Nanobody variants against a RelE/StbE family toxin

A glutamate on one of the target's helices, with a phenylalanine and a tyrosine close by, places a negative charge beside an aromatic patch in this binding site. The target is a type II toxin-antitoxin system mRNA interferase toxin of the RelE/StbE family, from the Patescibacteria group, and the binder is a nanobody. All structures and outcomes here are computed predictions, and no binding was measured.

The target sequence, possibly one domain of the protein: MKIHFTKDFKKTYKKRVQSNNNLAKRFELRYDLFENDPTNPVLKDHALFGKLQGHRAFSTTGDIRVVYYIFKDTCYFIDIGTHNQVYGK

The starting nanobody: QVQLQESGGGLVQPGGSLRLSCAASGFTFSRNFMYWVRQAPEKGLEWVSTIFKDGAMIYYKDSVKGRFTVSRDNAKNTLYLQMNSLKPEDAAQYYCATNIGNSNDILDYRGQGTQVTVSS

Folding the sequences together gives this model.
Amino acid sequence: MKIHFTKDFKKTYKKRVQSNNNLAKRFELRYDLFENDPTNPVLKDHALFGKLQGHRAFSTTGDIRVVYYIFKDTCYFIDIGTHNQVYGK
Amino acid sequence: QVQLQESGGGLVQPGGSLRLSCAASGFTFSRNFMYWVRQAPEKGLEWVSTIFKDGAMIYYKDSVKGRFTVSRDNAKNTLYLQMNSLKPEDAAQYYCATNIGNSNDILDYRGQGTQVTVSS
């Protein structure tokens, strides 16, 4: 499965994660787990509903999660942040 | 054994260019994010650039954006930093670094560095 980082994901990663070494390292570790097995229970990967119907999320650390959707054989990462940050869009 | 070896530093005039290289071994280079950091005398380590494992995302410290270009060749286990329009404030010991294992400190795995000097 291929992964595509959208323009929105790149922007929120820079704003919310890149400058924080602990958050960046946690994203690196969970992204590696996700690529190998998205069903790994540590990720707490789950479907989203309501305004984010058709999207999924997995956890990196604490309240931080990655929001994505799948189209054909590609995962599109669209957002990263706290519960409030990613739902507040 | 994780090994990182930086090279390509030297003395340049302001406005000049250098290309740094980082040879990596002892870990799966293509599966790890790579970093450039630098340290001027009597100062702490300063983050310069991050490149994702496949080069899909690249970030720069604001003061070097547009002048520095990071790249990687996963087939050669080599990280590069092209530095253009160098300024006196860029003078520093430059290190490549990576996060391996559970350490929270990206400096746990860095080489001895390469010196960049910008003459005034």

Numbering is sequential along each chain and follows no antibody scheme. In the starting design the glutamate, target Glu28, takes hydrogen bonds from binder Tyr35 and Asn99. The binder's CDR1 loop meets the same helix, CDR2 reaches across to target Phe5 and Tyr13, and CDR3 lies near target Lys25. Each design is made from the running best, initially this starting sequence, and compared with it.

The first design swaps Asn104Gly in CDR3 and is predicted to leave binding about the same. The asparagine only grazes target Lys25, as does the glycine, so the amide side chain appears to contribute little. Asn104 stays.

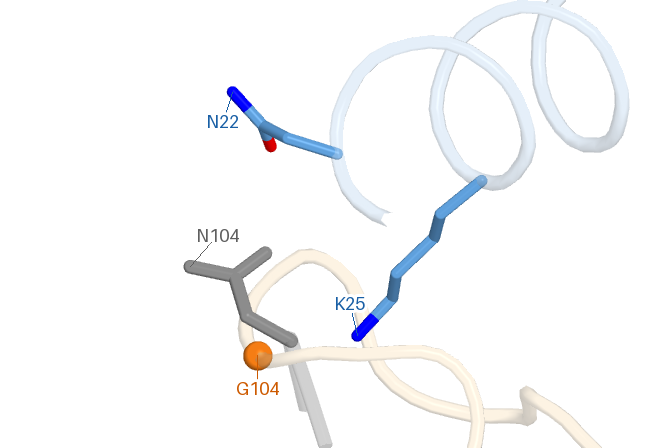
Binder Asn104Gly near target Asn22 and Lys25, with the old side chain in gray, the new one in orange and target residues in blue. Each close-up shows one of several predicted models, with close polar atoms joined by dashes; the text counts only contacts that most of the models share.

Met57Leu, in CDR2, is predicted to improve binding and joins the running best. Methionine rests against target Phe5, Phe9, Lys10 and Tyr13, and leucine keeps all but Tyr13. Elsewhere, binder Asp62 gains a salt bridge to target Lys14. Leucine may suit this largely nonpolar patch because it is hydrophobic and less flexible, though the new salt bridge could also contribute.

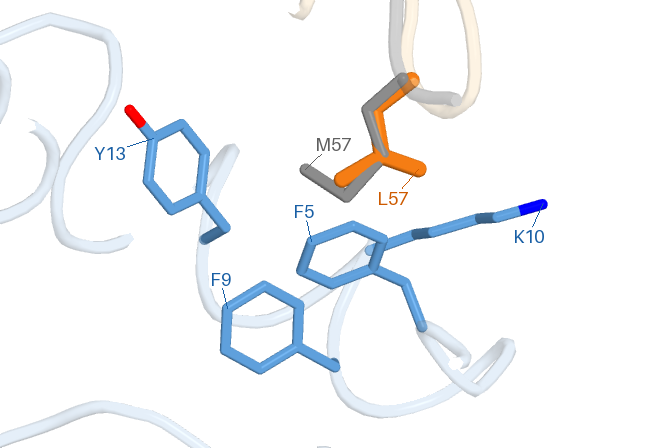
Binder Met57Leu with target Phe5, Phe9, Lys10 and Tyr13.

In CDR1, Phe33Ser is predicted to impair binding. The phenylalanine ring lies against target Phe27, Glu28 and Tyr31, whereas serine offers only a hydrogen bond to Glu28. Binder Phe52 and Leu57 shift their contacts, and the Asp62 salt bridge goes. A small polar group seems a poor exchange for a ring that covers aromatic surface, and Phe33 is kept.

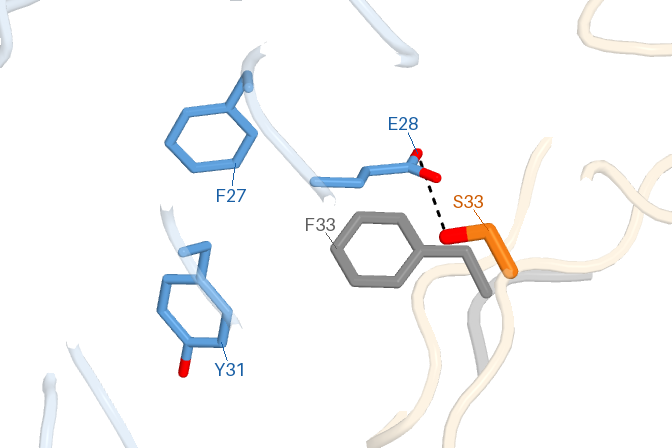
Binder Phe33Ser with target Phe27, Glu28 and Tyr31.

The CDR2 swap Tyr59His is predicted to impair binding severely and is dropped. Tyrosine lies along target Tyr13, Lys14 and Gln18 and forms a hydrogen bond to the backbone of Lys10. The histidine design cannot be placed reliably on the target, so its contacts are unknown. Its shorter side chain probably cannot both cover that surface and reach the backbone.

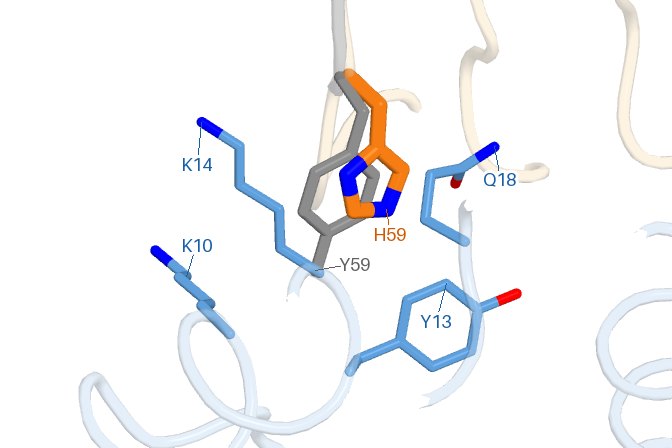
Binder Tyr59His laid onto the earlier design's pose, with target Lys10, Tyr13, Lys14 and Gln18.

The next design combines Phe33Tyr in CDR1 with Asp108Ala in CDR3, and the pair is predicted to impair binding greatly. One swap adds a hydroxyl to the ring that meets target Phe27, Glu28 and Tyr31. The other removes a carboxylate that, in the running best, forms a salt bridge with target Lys25. No dependable complex emerges, and the effect cannot be assigned to either swap. Neither is kept.

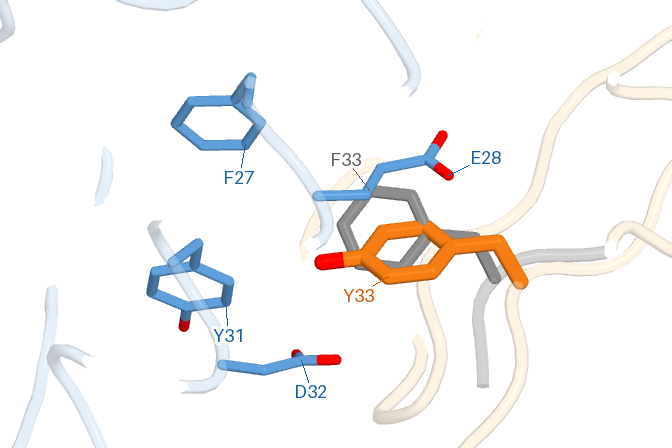
Binder Phe33Tyr with target Phe27, Glu28, Tyr31 and Asp32.

With Ile106Tyr in CDR3, binding is predicted to improve, and this design becomes the running best. Both side chains lean on target Asn21, so the contacts do not explain the gain. A flat ring may simply offer the asparagine a broader surface than a branched chain does.

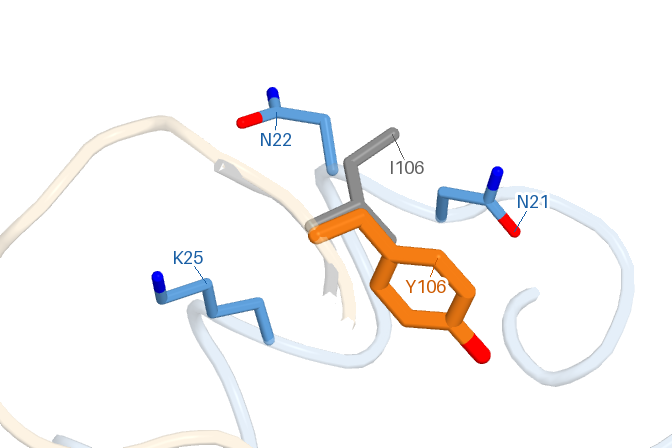
Binder Ile106Tyr with target Asn21, Asn22 and Lys25.

Ala56Ser, in CDR2, is predicted to impair binding. Serine touches target Phe5, on a strand, as alanine does, while the salt bridge from binder Asp108 to target Lys25 is lost. The added hydroxyl may fit less comfortably beside the ring than a bare methyl group. Alanine stays.

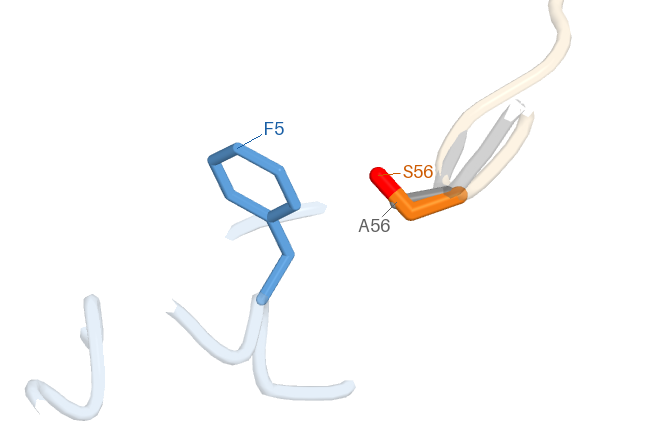
Binder Ala56Ser beside target Phe5.

Together, Tyr59Trp in CDR2 and Ser103Asp in CDR3 are predicted to impair binding sharply, and both are discarded. Tryptophan is bulkier than tyrosine and lacks the hydroxyl suited to bonding with the backbone of target Lys10. Aspartate adds a charge where binder Ser103 has a backbone hydrogen bond with target Lys25. The new design's placement is too uncertain to read, and either swap or both could be responsible.

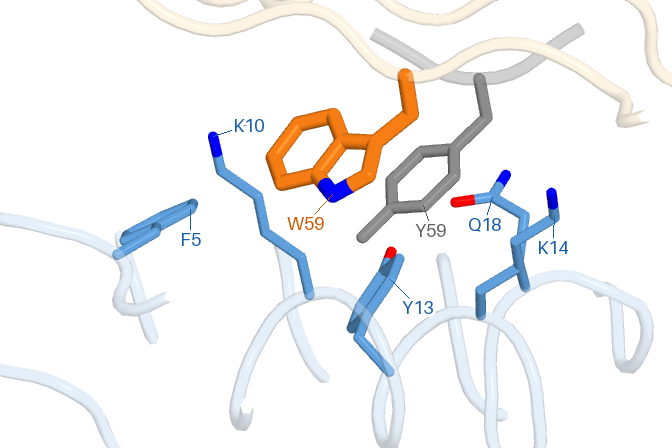
Binder Tyr59Trp with target Phe5, Lys10, Tyr13, Lys14 and Gln18.

Back at binder position 56, Ala56Val is predicted to impair binding and is not kept. Valine still meets target Phe5, and binder Phe33 even gains a backbone hydrogen bond with target Glu28. The contacts give no clear cause, but since valine is nonpolar and serine polar, added size is the likelier shared problem.

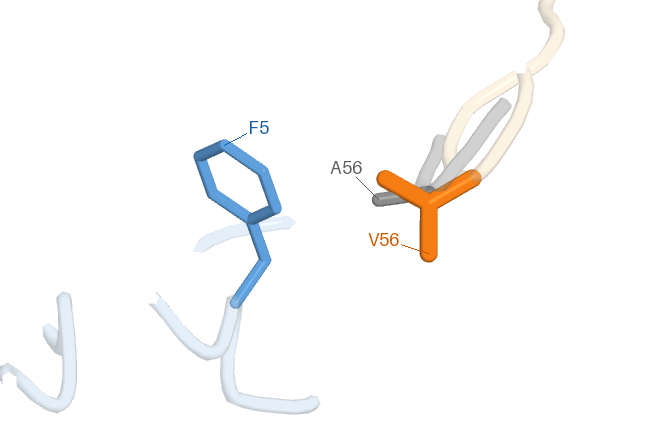
Binder Ala56Val beside target Phe5.

Pairing Asn32Tyr in CDR1 with Tyr106Phe in CDR3 is predicted to improve binding, and both swaps are carried forward. Binder residue 32 has no lasting contact with the target in either form. Phe106 stays against target Asn21, so that contact does not need the hydroxyl, and binder Asn99 now also nestles against target Glu28. The gain could come from an indirect effect on CDR1, from the less polar ring at 106, or from both.

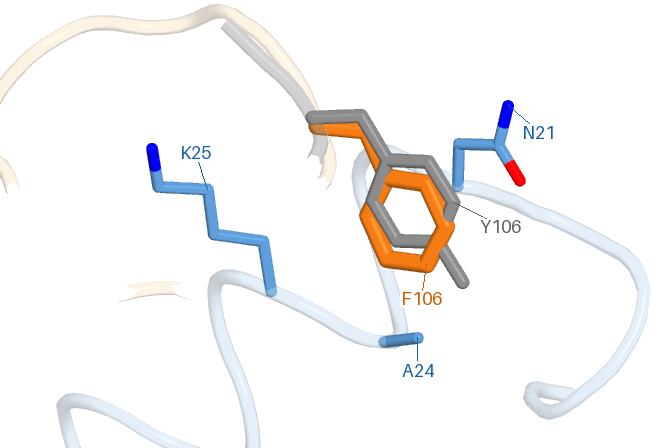
Binder Tyr106Phe with target Asn21, Ala24 and Lys25.

The framework swap Tyr35Gly is predicted to impair binding severely. In the running best, the tyrosine both presses against target Glu28 and hydrogen bonds to it. Glycine has no side chain for either job, and the design finds no convincing position on the target. A partly covered carboxylate generally needs hydrogen bond donors, which may be why this tyrosine matters. It is retained.

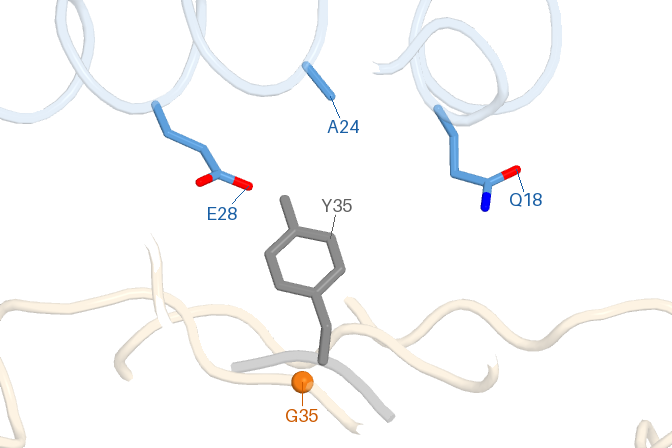
Binder Tyr35Gly with target Gln18, Ala24 and Glu28.

Phe33Ile, in CDR1, is predicted to impair binding greatly and is set aside. Isoleucine keeps the contact with target Glu28 but loses Phe27 and Tyr31, and binder Asn99 no longer packs against Glu28. Hydrophobic character alone is apparently not enough here: the reach and flat face of phenylalanine seem to be what engage the target's rings.

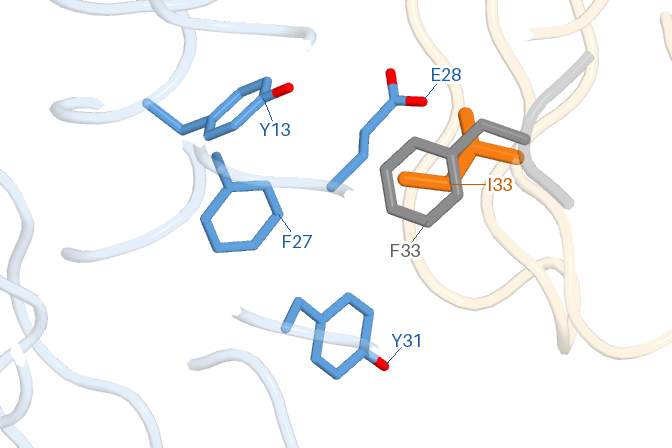
Binder Phe33Ile with target Tyr13, Phe27, Glu28 and Tyr31.

When Phe33Ile comes with Phe106Pro in CDR3, the combination is predicted to impair binding heavily. It removes the ring facing target Phe27 and Tyr31 and the ring on target Asn21, and proline also restricts the loop's backbone. There is no trustworthy pose to inspect. Since Phe33Ile is costly by itself, the share due to proline is unknown, and the running best stands.

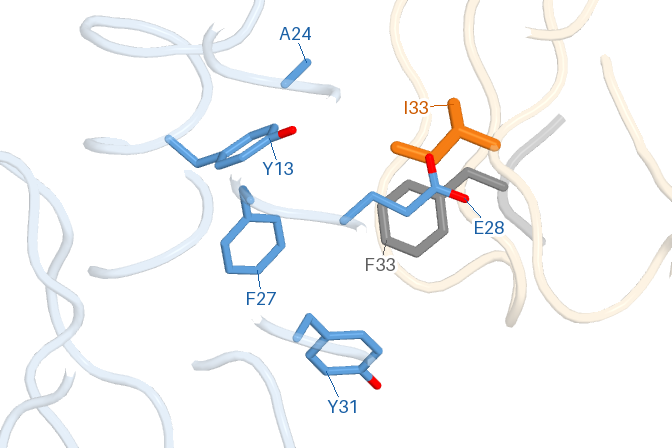
Binder Phe33Ile with target Tyr13, Ala24, Phe27, Glu28 and Tyr31.

Placing a ring in CDR2 with Ala56Tyr is predicted to impair binding. Tyrosine keeps target Phe5 and reaches His4, which it both touches and hydrogen bonds. However, binder Tyr35 and Asn99 lose their packing against target Glu28. The larger residue may gain local contacts at the expense of how the rest of the binder sits, and it is not adopted.

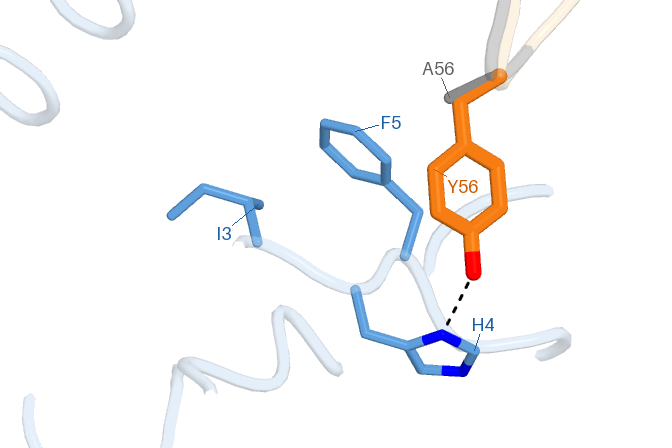
Binder Ala56Tyr with target Ile3, His4 and Phe5.

Asp108Pro, in CDR3, leaves predicted binding essentially unchanged, so Asp108 remains. The salt bridge to target Lys25 disappears, and proline makes no persistent contact in its place. Around target Glu28, binder Phe33 gains a backbone hydrogen bond while Tyr35 and Asn99 lose packing. The salt bridge appears dispensable, as ion pairs exposed to water often are.

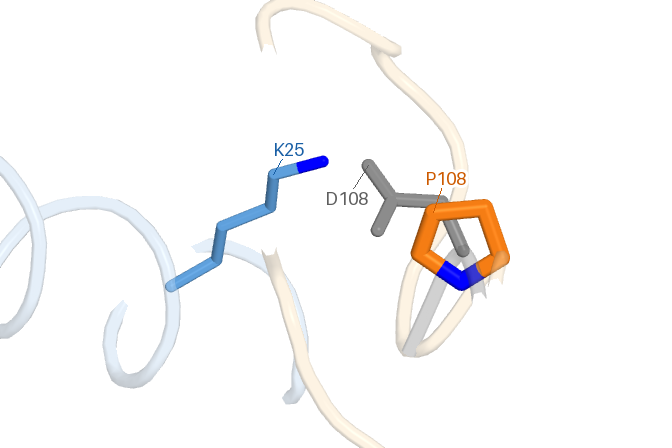
Binder Asp108Pro with target Lys25.

In CDR2, Phe52Ile is predicted to impair binding sharply. Phenylalanine sits among target Phe5, Tyr13 and Phe27, whereas isoleucine just brushes Phe5. Binder Thr50 also loses its hydrogen bond to target Gln18, and binder Leu57 and Tyr35 lose packing against target Phe9 and Glu28 respectively. The ring probably fills this aromatic cluster and helps seat its neighbours. Phe52 stays.

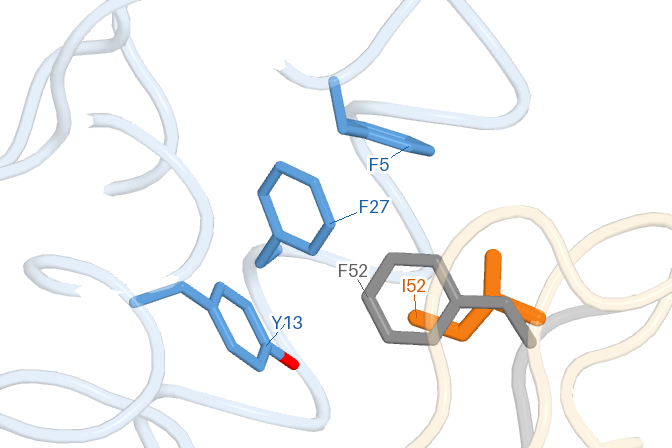
Binder Phe52Ile with target Phe5, Tyr13 and Phe27.

Another CDR2 design carries Ala56Ile, which is predicted to impair binding and is dropped. Contact with target Phe5 persists. The changes around target Glu28 match those seen with the neutral Asp108Pro, so they are unlikely to explain the loss by themselves, here or with Ala56Tyr. Serine, valine, tyrosine and isoleucine are all larger than alanine, which suggests limited room.

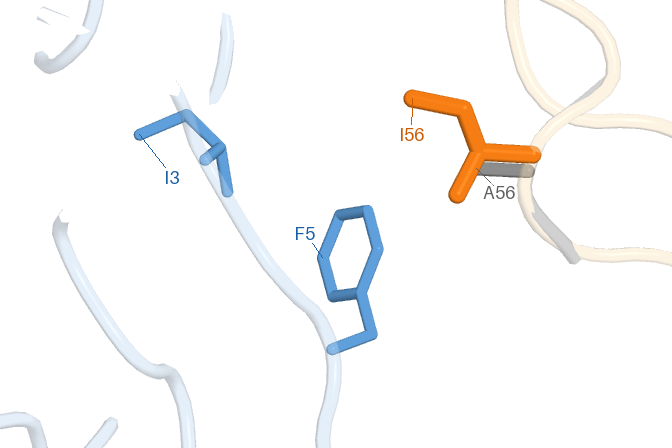
Binder Ala56Ile with target Ile3 and Phe5.

Gly101Ser, in CDR3, is predicted to improve binding and enters the running best. Glycine only skims target Lys25, but with serine the position makes a backbone hydrogen bond to it, although binder Asn99 loses its packing against target Glu28. Serine allows fewer backbone shapes than glycine and may steady the loop in one that meets the lysine.

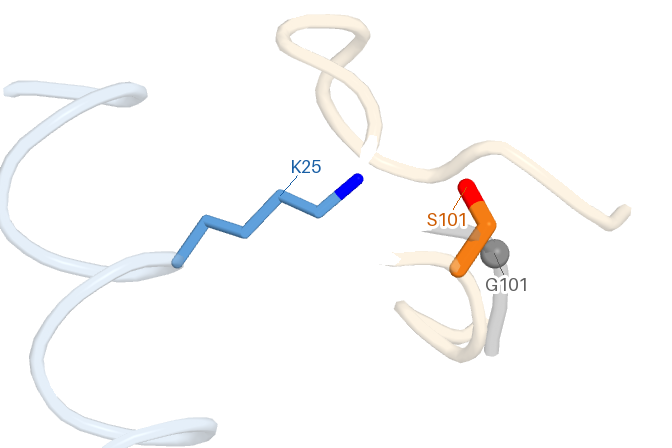
Binder Gly101Ser beside target Lys25.

The CDR2 swap Tyr59Arg is predicted to impair binding severely, and tyrosine is kept. Tyr59 spans target Lys10, Tyr13, Lys14 and Gln18 and bonds to the Lys10 backbone, while the arginine design yields no reliable arrangement. A positive charge near those lysines may be unwelcome. Taken with the histidine result, though, the broader inference is that this spot favors the particular shape and hydroxyl of tyrosine.

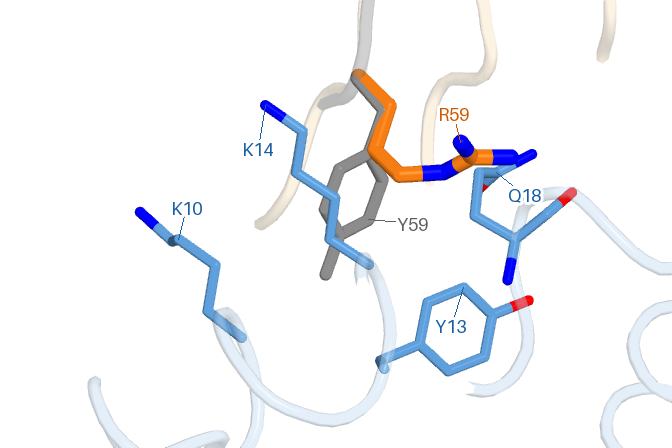
Binder Tyr59Arg laid onto the earlier design's pose, with target Lys10, Tyr13, Lys14 and Gln18.

The best design of the series differs from the start by Asn32Tyr, Met57Leu, Gly101Ser and Ile106Phe, the last by way of tyrosine. Together these swaps are predicted to improve binding greatly, and the interface is modelled with confidence.

Its sequence: QVQLQESGGGLVQPGGSLRLSCAASGFTFSRYFMYWVRQAPEKGLEWVSTIFKDGALIYYKDSVKGRFTVSRDNAKNTLYLQMNSLKPEDAAQYYCATNISNSNDFLDYRGQGTQVTVSS

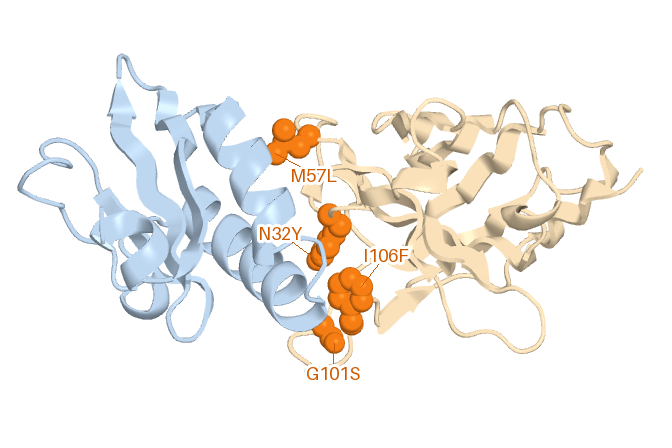
The whole final complex, with the target in pale blue, the binder in pale orange and the side chains that differ from the start as orange spheres.

Against this target, the predictions favor an interface carried by aromatic binder residues: Phe33 against target Phe27 and Tyr31, Phe52 among target Phe5, Tyr13 and Phe27, Tyr35 bonding to target Glu28, and Tyr59 reaching the backbone of target Lys10. Beside target Phe5 they favor a small alanine at binder position 56 and leucine over methionine at 57. Binder Arg31 and Lys53 supply salt bridges to the target's acidic Asp32 and Glu35 patch, though no swap tests them.

In CDR3, the predictions favor serine at 101, with its backbone hydrogen bond to target Lys25, and an aromatic ring at 106 against target Asn21. Binder positions 104 and 108 tolerate the single swaps tried. The changes to avoid, on the same computed evidence, are trading the rings at 33, 35 or 52 for smaller side chains, replacing Tyr59, and enlarging residue 56, even when the larger side chain makes new contacts.